Engineer: How does a nanobody grip a surface made mostly of strands, where small hydrophobic side chains lie among charged ones that are costly to take out of water? That is the problem at this site on a PAS domain-containing protein from Planctomycetota.

The target sequence is: MGLDPNELVGREVVLDTLGPIIYLGTLVAQDDRGFSLENADLHNASEGHATREQYIVESAREGIRVNRRRIFVLRQAVYSISALSDVLTD

The starting nanobody is: QVKLEESGGGSVQAGGSLRLSCAASGHIDDNYFMGWFRQVPGKEREGVARIYIGNSATWYADSVRDRFTISQDNAKNTVYLQMNSLKLEDTAIYYCTLRRATPNGGSIEDGVWGQGTQVTVSS

This is the structural model for those sequences.
Amino acid sequence: MGLDPNELVGREVVLDTLGPIIYLGTLVAQDDRGFSLENADLHNASEGHATREQYIVESAREGIRVNRRRIFVLRQAVYSISALSDVLTD
Amino acid sequence: QVKLEESGGGSVQAGGSLRLSCAASGHIDDNYFMGWFRQVPGKEREGVARIYIGNSATWYADSVRDRFTISQDNAKNTVYLQMNSLKLEDTAIYYCTLRRATPNGGSIEDGVWGQGTQVTVSS
Repeated sequence: MGLDPNELVGREVVLDTLGPIIYLGTLVAQDDRGFSLENADLHNASEGHATREQYIVESAREGIRVNRRRIFVLRQAVYSISALSDVLTD
Repeated sequence: QVKLEESGGGSVQAGGSLRLSCAASGHIDDNYFMGWFRQVPGKEREGVARIYIGNSATWYADSVRDRFTISQDNAKNTVYLQMNSLKLEDTAIYYCTLRRATPNGGSIEDGVWGQGTQVTVSS
């Protein structure tokens, strides 16, 4: 499995941004404009008790807490993309 | 123009198995999802399983996870849904669907739909 975003299509992903927002969801499409997610969680890591990483680990273990049926995330907003299944939970 | 040919439905007793097939014809690349929705008359359609053809990544509804398996045969442009340990509540019309994986392709529900295949599970 490579790190090319096209190889992540169909999988649950984590989109990190430079700000406090992270996106979790199933990557159903992507192009030069951005990423289409379905069954997504738009999460503000500055709100609540869990750190960004704690929240991501919890989501990898327990599933995505969906709050957006569909969302398109602009490419310029995204710092990194990874598969949720590749999140280390130890 | 993509066309979907479905087969494999029928009647089976609870605990049994069925295998659905859906063949896509027409000009297609591998940048699309195929899968199944099902509908009980009088209720909304619900997604069952889907596969991204480009890398075989799969998704399953919670109600069928561990009982149903979706797979593909790229040489035949065909996807299969193996349905094991069937329950009475799996009785429905199963529709094969296809949607391109581009941002302007919409949801998988908005793609191409087959004619539907009846699956009936009896006690």

Analyst: All structures and binding effects here are model predictions, so experiments might show something different. Numbering runs sequentially along each chain, with no antibody scheme. Each mutant is made from, and compared with, the best design so far, called the template.

Engineer: Is a mutant with Tyr52→Trp, Thr58→Ile and Arg99→Ser predicted to bind better or worse? In the binder's CDR2, Tyr52 rests on target Val9 and Thr58 has no steady contact. Its CDR3 Arg99 grazes target Val28 and Glu38.

Analyst: Far worse, in the prediction. No reliable bound arrangement emerges, so the new contacts are unknown. Tryptophan may be too bulky beside Val9, but any of the three mutations could be responsible.

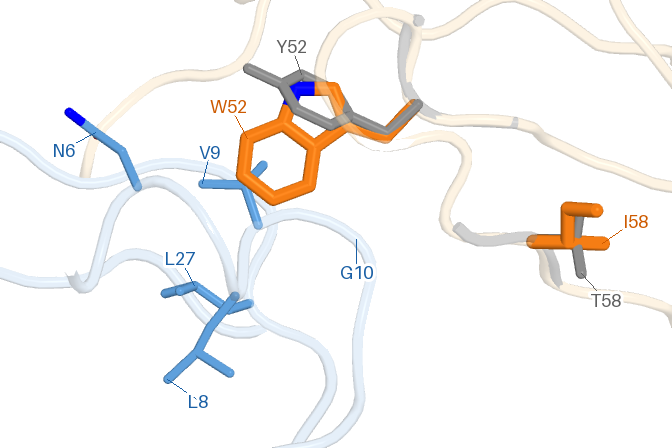
Tyr52→Trp and Thr58→Ile overlaid on the template's pose near target Val9 and Gly10, with old side chains gray, new ones orange and target residues blue. Throughout, dashed lines are the polar contacts of just the one model drawn; a bond that most other predictions lack is treated as absent in the text.

Engineer: In what direction, if any, would Phe33→Tyr with Ala57→Thr move modelled binding? The binder's Phe33, in CDR1, lies against target Val9, Gly10 and Val28, and its Ala57, in CDR2, meets that same glycine.

Analyst: Sharply downward in the prediction, with no dependable placement of the binder. Both mutations add a hydroxyl, which may lack room or a partner on this nonpolar patch.

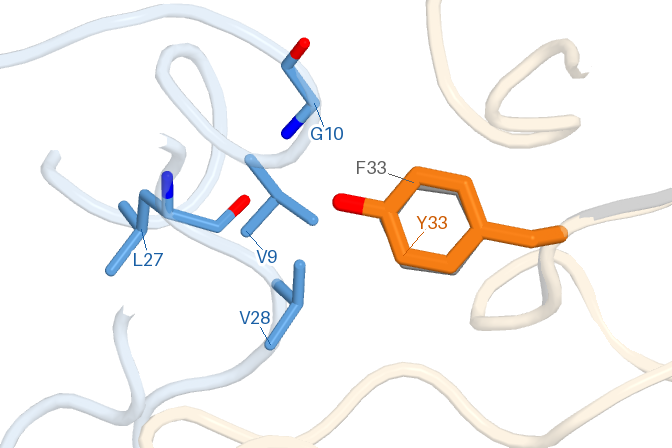
Phe33→Tyr overlaid on the template's pose beside target Val9, Gly10 and Val28.

Engineer: The binder's CDR3 Pro103 sits against target Ala29, Gln30, Asp31 and Phe72. True or false: Pro103→Ser is expected to favor binding.

Analyst: False; predicted binding is about the same, and the template stays. Serine hydrogen-bonds to target Asp31, which plausibly offsets the loss of proline's packing.

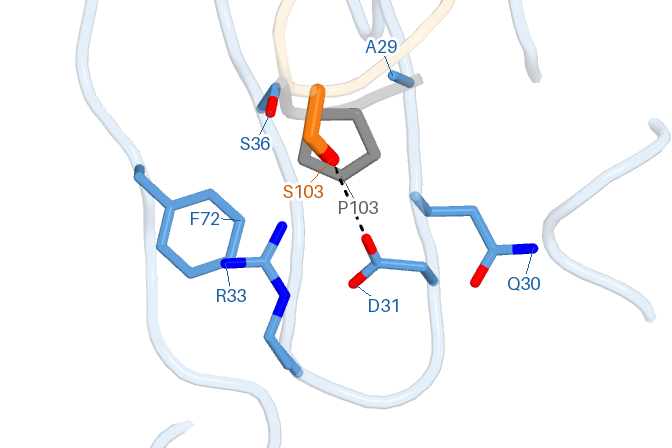
Pro103→Ser beside target Ala29, Gln30, Asp31 and Phe72.

Engineer: With Arg50→Val, Asn55→Tyr and Thr58→Tyr, all in CDR2, is computed binding tightened or loosened? Binder Arg50 brushes target Thr26 and Glu38, binder Asn55 hydrogen-bonds to the backbone of target Glu7 and Val9, and binder Thr58 has no regular partner.

Analyst: Greatly loosened, by the look of the prediction, which finds no convincing complex. Losing the asparagine's backbone bonds is one possible cause, though this mutant cannot isolate it.

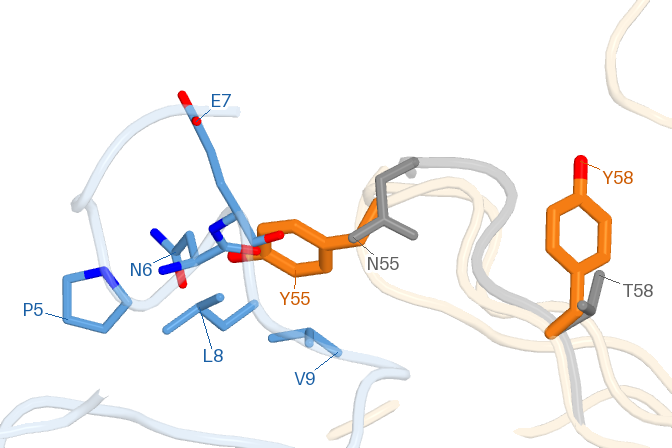
Asn55→Tyr and Thr58→Tyr overlaid on the template's pose near target Glu7 and Val9.

Engineer: I'm deciding whether to order Tyr52→Asn, Thr102→Met and Ser107→Glu together. The tyrosine contacts target Val9; in CDR3, the threonine skims target Ala29 and the serine leans on target Arg70. Is the prediction better or worse?

Analyst: Worse; computed binding drops steeply and the docking becomes uncertain. Glutamate might seem a natural partner for Arg70, but any such benefit fails to show in this combination, which also removes the ring over Val9.

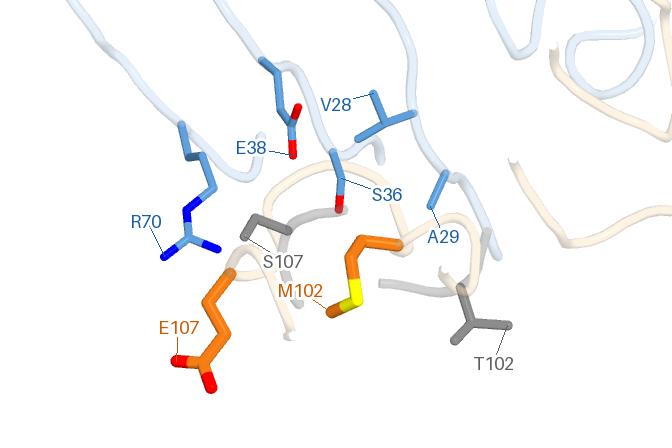
Ser107→Glu and Thr102→Met overlaid on the template's pose near target Ala29, Glu38 and Arg70.

Engineer: Which way would Ala57→Trp, Thr102→Met and Gly106→Asn move predicted binding? The alanine sits on target Gly10, the threonine grazes target Ala29, and the CDR3 glycine just reaches target Glu38 and Arg70.

Analyst: Far downward, as modelled, with no trustworthy pose. Target Gly10 has no side chain and allows a close approach, so an indole replacing the facing methyl could force the surfaces apart. The other mutations may contribute too.

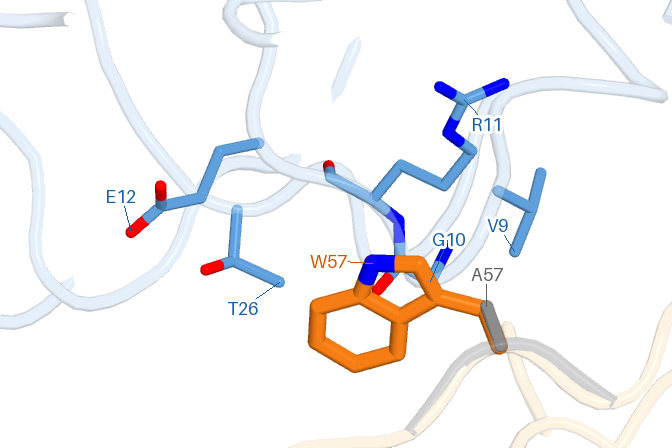
Ala57→Trp overlaid on the template's pose near target Val9, Gly10 and Arg11.

Engineer: True or false: Pro103→Lys with Ser107→Tyr is expected to favor binding. The proline covers target Ala29 through Asp31 and Phe72, while the serine meets target Arg70.

Analyst: False; it is predicted to disfavor binding strongly. With no settled complex, nothing supports a salt bridge from lysine to Asp31. Perhaps the larger side chains crowd CDR3.

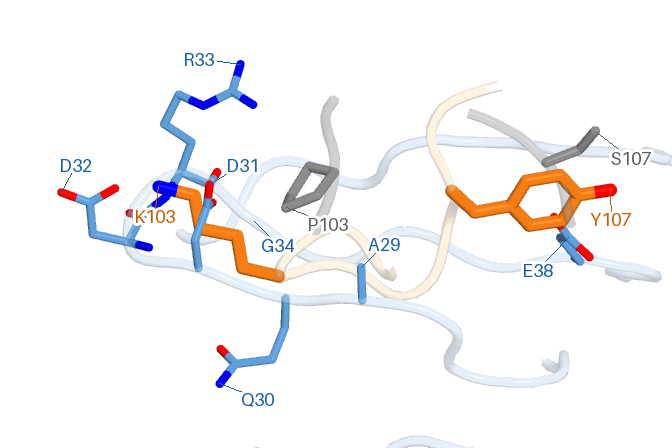
Pro103→Lys and Ser107→Tyr overlaid on the template's pose near target Asp31 and Glu38.

Engineer: Do Phe33→Lys and Asn55→Leu tighten or loosen modelled binding? They replace the ring on target Val9, Gly10 and Val28 and the amide bonded to the target's backbone.

Analyst: They are expected to loosen it severely, leaving no clear binding mode. The chemistry looks mismatched both ways: a charge faces a hydrophobic patch, and a hydrocarbon faces polar backbone groups.

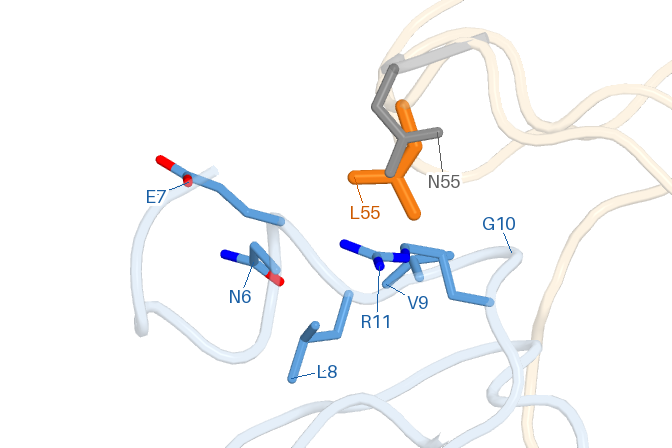
Asn55→Leu overlaid on the template's pose beside target Glu7 and Val9.

Engineer: Is the mutant with Ala57→Leu, Gly106→Asn and Ser107→Gly expected to be better or worse? The alanine and serine rest on target Gly10 and Arg70 respectively, and the glycine lightly touches target Glu38 and Arg70.

Analyst: Much worse in predicted binding, and the binder cannot be placed reliably. Leucine may be too large against Gly10, or moving the glycine along CDR3 may alter how that loop bends.

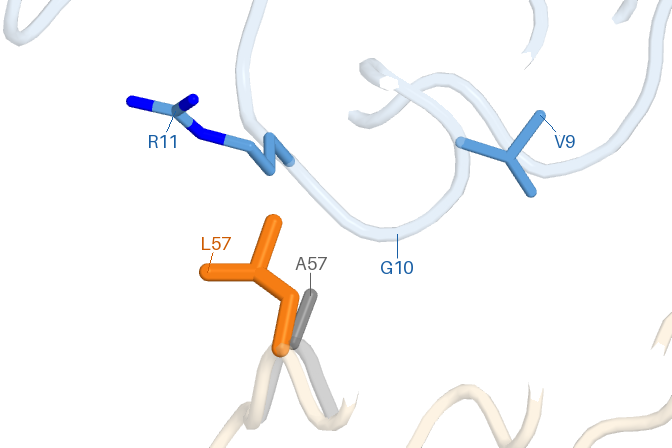
Ala57→Leu overlaid on the template's pose near target Val9, Gly10 and Arg11.

Engineer: In what direction would Thr102→Val with Pro103→Val move computed binding? The threonine only brushes target Ala29, whereas the proline presses on target Ala29, Gln30, Asp31 and Phe72.

Analyst: Upward, by the prediction, so both valines enter the template. Each keeps its predecessor's contacts, which leaves the gain unexplained. Valine favors extended backbones and might help CDR3 lie along the target's strand.

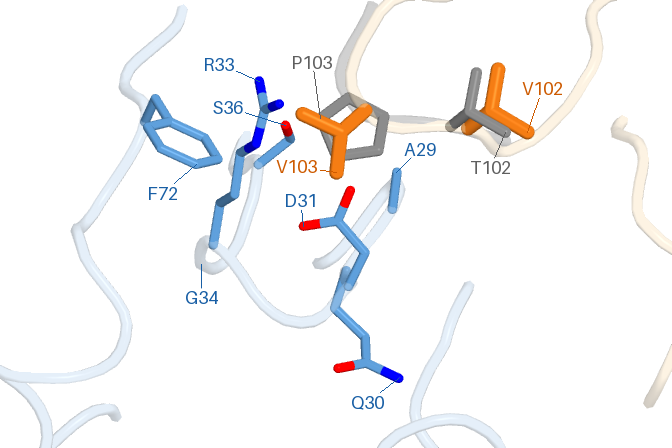
Pro103→Val and Thr102→Val beside target Ala29, Gln30, Asp31 and Phe72.

Engineer: Binder Arg50 now grazes target Thr26, Val28 and Glu38. True or false: Arg50→Tyr alone is predicted to favor binding.

Analyst: False; modelled binding falls a long way, with no credible pose. The arginine's light contacts may understate its role, since its charge can attract Glu38 without close packing.

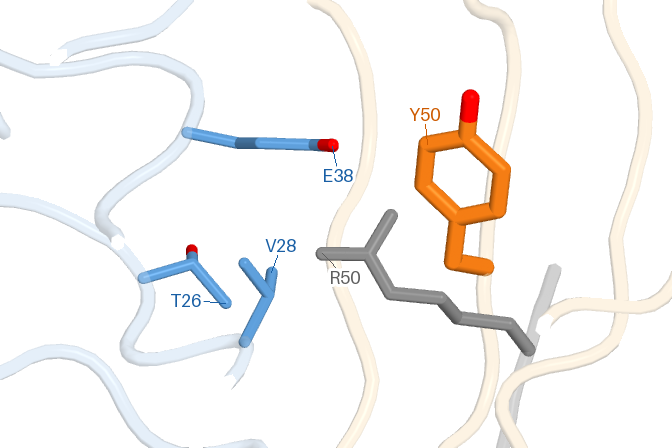
Arg50→Tyr near target Thr26, Val28 and Glu38.

Engineer: With Tyr52→Glu and Ala101→Ser, is modelled binding tightened or loosened? The tyrosine lies on target Val9, and the CDR3 alanine skims target Val9, Val28 and Ala29.

Analyst: Loosened greatly, according to the prediction, and the complex is poorly defined. Both replacements are more polar, which probably suits these hydrophobic neighbors badly.

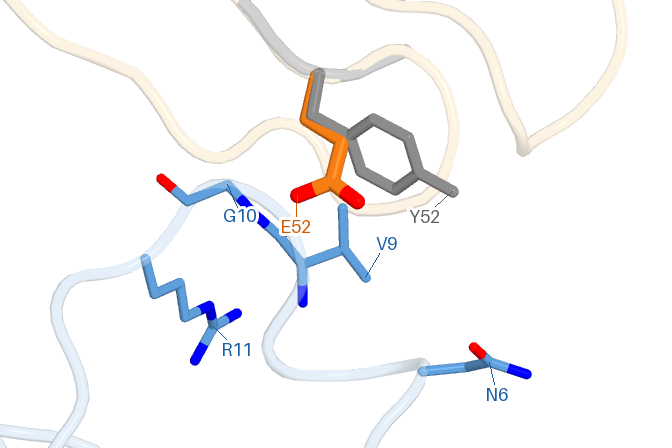
Tyr52→Glu overlaid on the template's pose near target Val9 and Arg11.

Engineer: Is the Arg50→Phe mutant predicted to bind better or worse? It replaces the same arginine at the edge of target Thr26, Val28 and Glu38.

Analyst: Far worse, as computed, again without a dependable complex. Since phenylalanine fares like tyrosine, the hydroxyl is unlikely to be the problem. Lost charge or a poorly fitting ring would explain both.

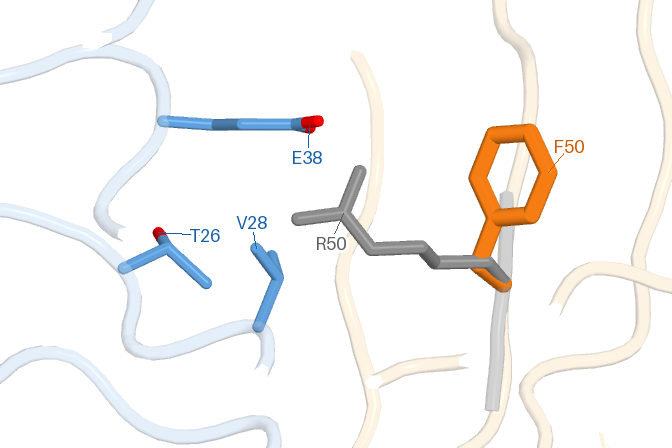
Arg50→Phe overlaid on the template's pose near target Thr26, Val28 and Glu38.

Engineer: Which way, if any, would Val103→Ser move computed binding? That valine contacts target Ala29, Gln30, Asp31 and Phe72.

Analyst: Upward in the prediction, and Ser103 joins Val102 in the template. Serine nestles against target Asp31 and hydrogen-bonds to it. Elsewhere, binder Arg50 gains a salt bridge to target Glu38, while binder Tyr52 and Trp59 gain contact with target Gly10 and Asn39 respectively. The small polar side chain may let the whole interface settle. Serine brings no gain alongside binder Thr102, so Val102 appears to matter as well.

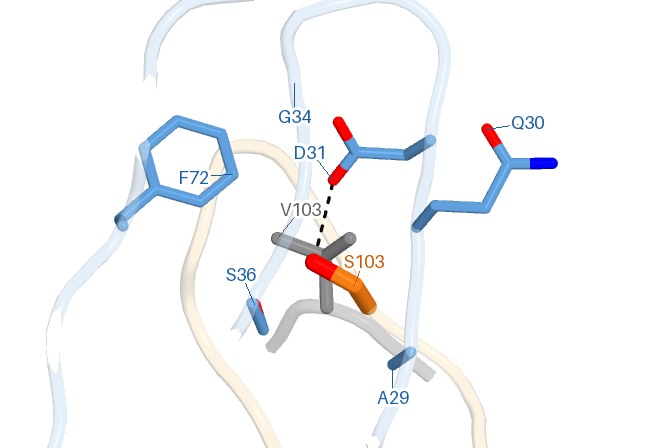
Val103→Ser beside target Ala29, Asp31 and Phe72.

Engineer: True or false: Phe33→Trp, Gly105→Phe and Gly106→Trp together are expected to favor binding. The phenylalanine covers target Val9, Gly10 and Val28, and both CDR3 glycines now hydrogen-bond through their backbones to target Asp31.

Analyst: True; predicted binding improves, and all three are carried forward. The pose shifts. Binder Trp33 stays on target Val9 and Gly10 and hydrogen-bonds to the backbone of target Val28. Binder Phe105 covers target Val28 and Ala29. Binder Trp106 spreads over target Val28, Ser36 through Glu38 and Arg70 through Phe72, hydrogen-bonding to Glu38.

Binder Ala101 also settles on target Ala29 and pairs backbones with target Gln30, while binder Val102 meets target Asp31. In exchange, binder Tyr52 and Trp59 lose their recently gained contacts, and binder Arg99 loses a salt bridge to target Glu38. Broad aromatic burial probably outweighs those losses, though no single mutation can take the credit.

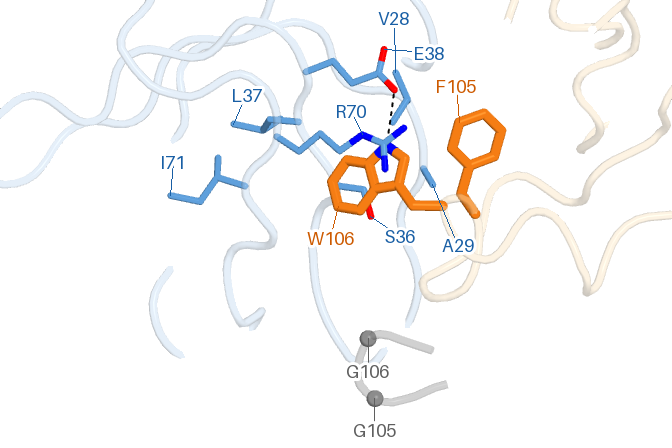
Gly106→Trp and Gly105→Phe near target Val28, Ala29, Glu38 and Arg70, with the old binder overlaid on the new pose.

Engineer: Binder Tyr52 still rests on target Val9. Does Tyr52→Arg tighten or loosen modelled binding?

Analyst: It is predicted to loosen it drastically, with no clear docking. A flexible, charged side chain is probably a poor substitute for a flat ring against valine.

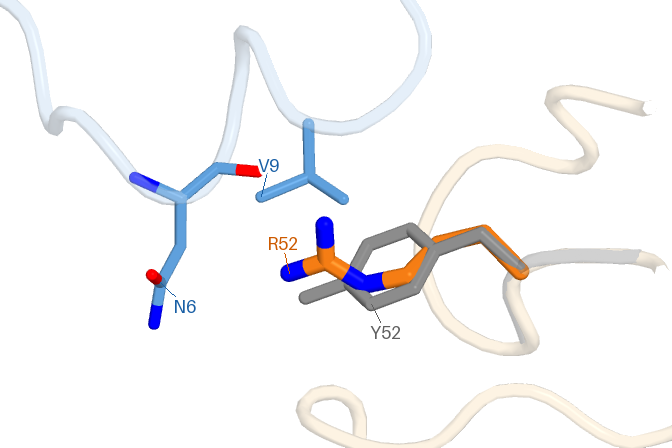
Tyr52→Arg overlaid on the template's pose near target Asn6 and Val9.

Engineer: In CDR1, binder Asn31 makes only glancing contact with target Asn6. Is the Asn31→Leu mutant expected to bind better or worse?

Analyst: Much worse, as modelled, and no reliable pose remains. So slight a contact doesn't explain the drop; the asparagine might support the loop's shape.

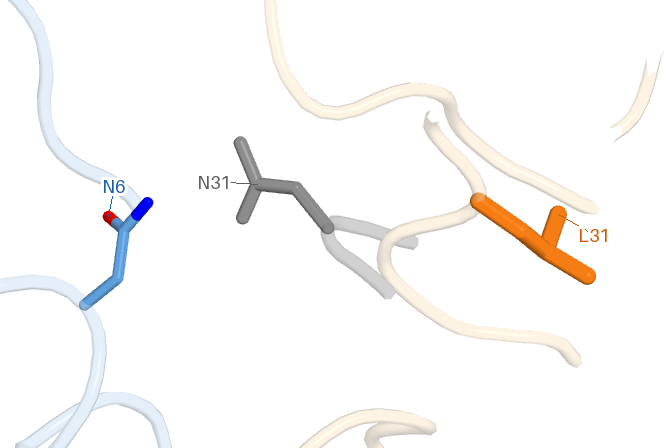
Asn31→Leu overlaid on the template's pose near target Asn6.

Engineer: In what direction would Asn55→Ser move computed binding? The asparagine still bonds to the backbone of target Glu7 and Val9.

Analyst: Steeply downward in the prediction, leaving the binder's placement uncertain. Serine is polar too, but probably too short to reproduce the amide's hydrogen bonds.

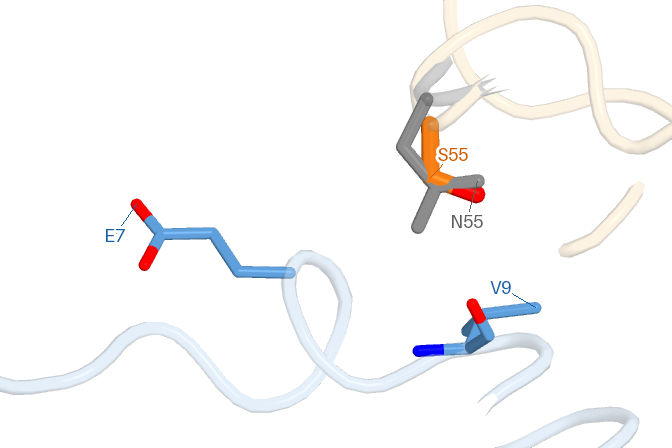
Asn55→Ser overlaid on the template's pose beside target Glu7 and Val9.

Engineer: Which design comes out best overall?

Analyst: The one carrying Phe33→Trp, Thr102→Val, Pro103→Ser, Gly105→Phe and Gly106→Trp. Its predicted binding is far better than the starting nanobody's, and its interface is modelled with confidence.

Its sequence is: QVKLEESGGGSVQAGGSLRLSCAASGHIDDNYWMGWFRQVPGKEREGVARIYIGNSATWYADSVRDRFTISQDNAKNTVYLQMNSLKLEDTAIYYCTLRRAVSNFWSIEDGVWGQGTQVTVSS

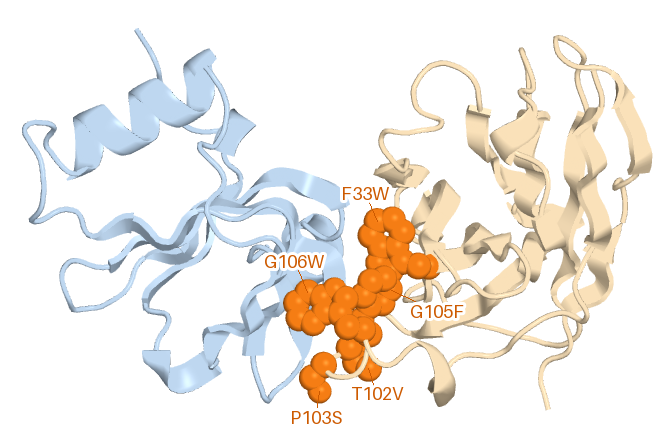
The whole final complex, with the target pale blue, the binder pale orange and side chains that differ from the start as orange spheres.

Engineer: So what does this target want from a binder?

Analyst: The predictions favor aromatic cover around target Val28, supplied jointly by binder Trp33, Phe105 and Trp106, with the tryptophans also making hydrogen bonds. Along target Ala29 through Asp31, they favor compact binder residues: Ala101 pairing backbones, Val102 packing, and Ser103 bonding to the aspartate.

In the binder's CDR2, they favor a positive Arg50 for target Glu38, the Tyr52 ring for target Val9, the Asn55 amide for the target's backbone, and probably a small Ala57 against target Gly10.

They disfavor tyrosine or phenylalanine at binder position 50, arginine at 52, serine at 55 and leucine at 31. Larger residues at 57 and lysine at 33 or 103 also look risky, although those appear only alongside other mutations.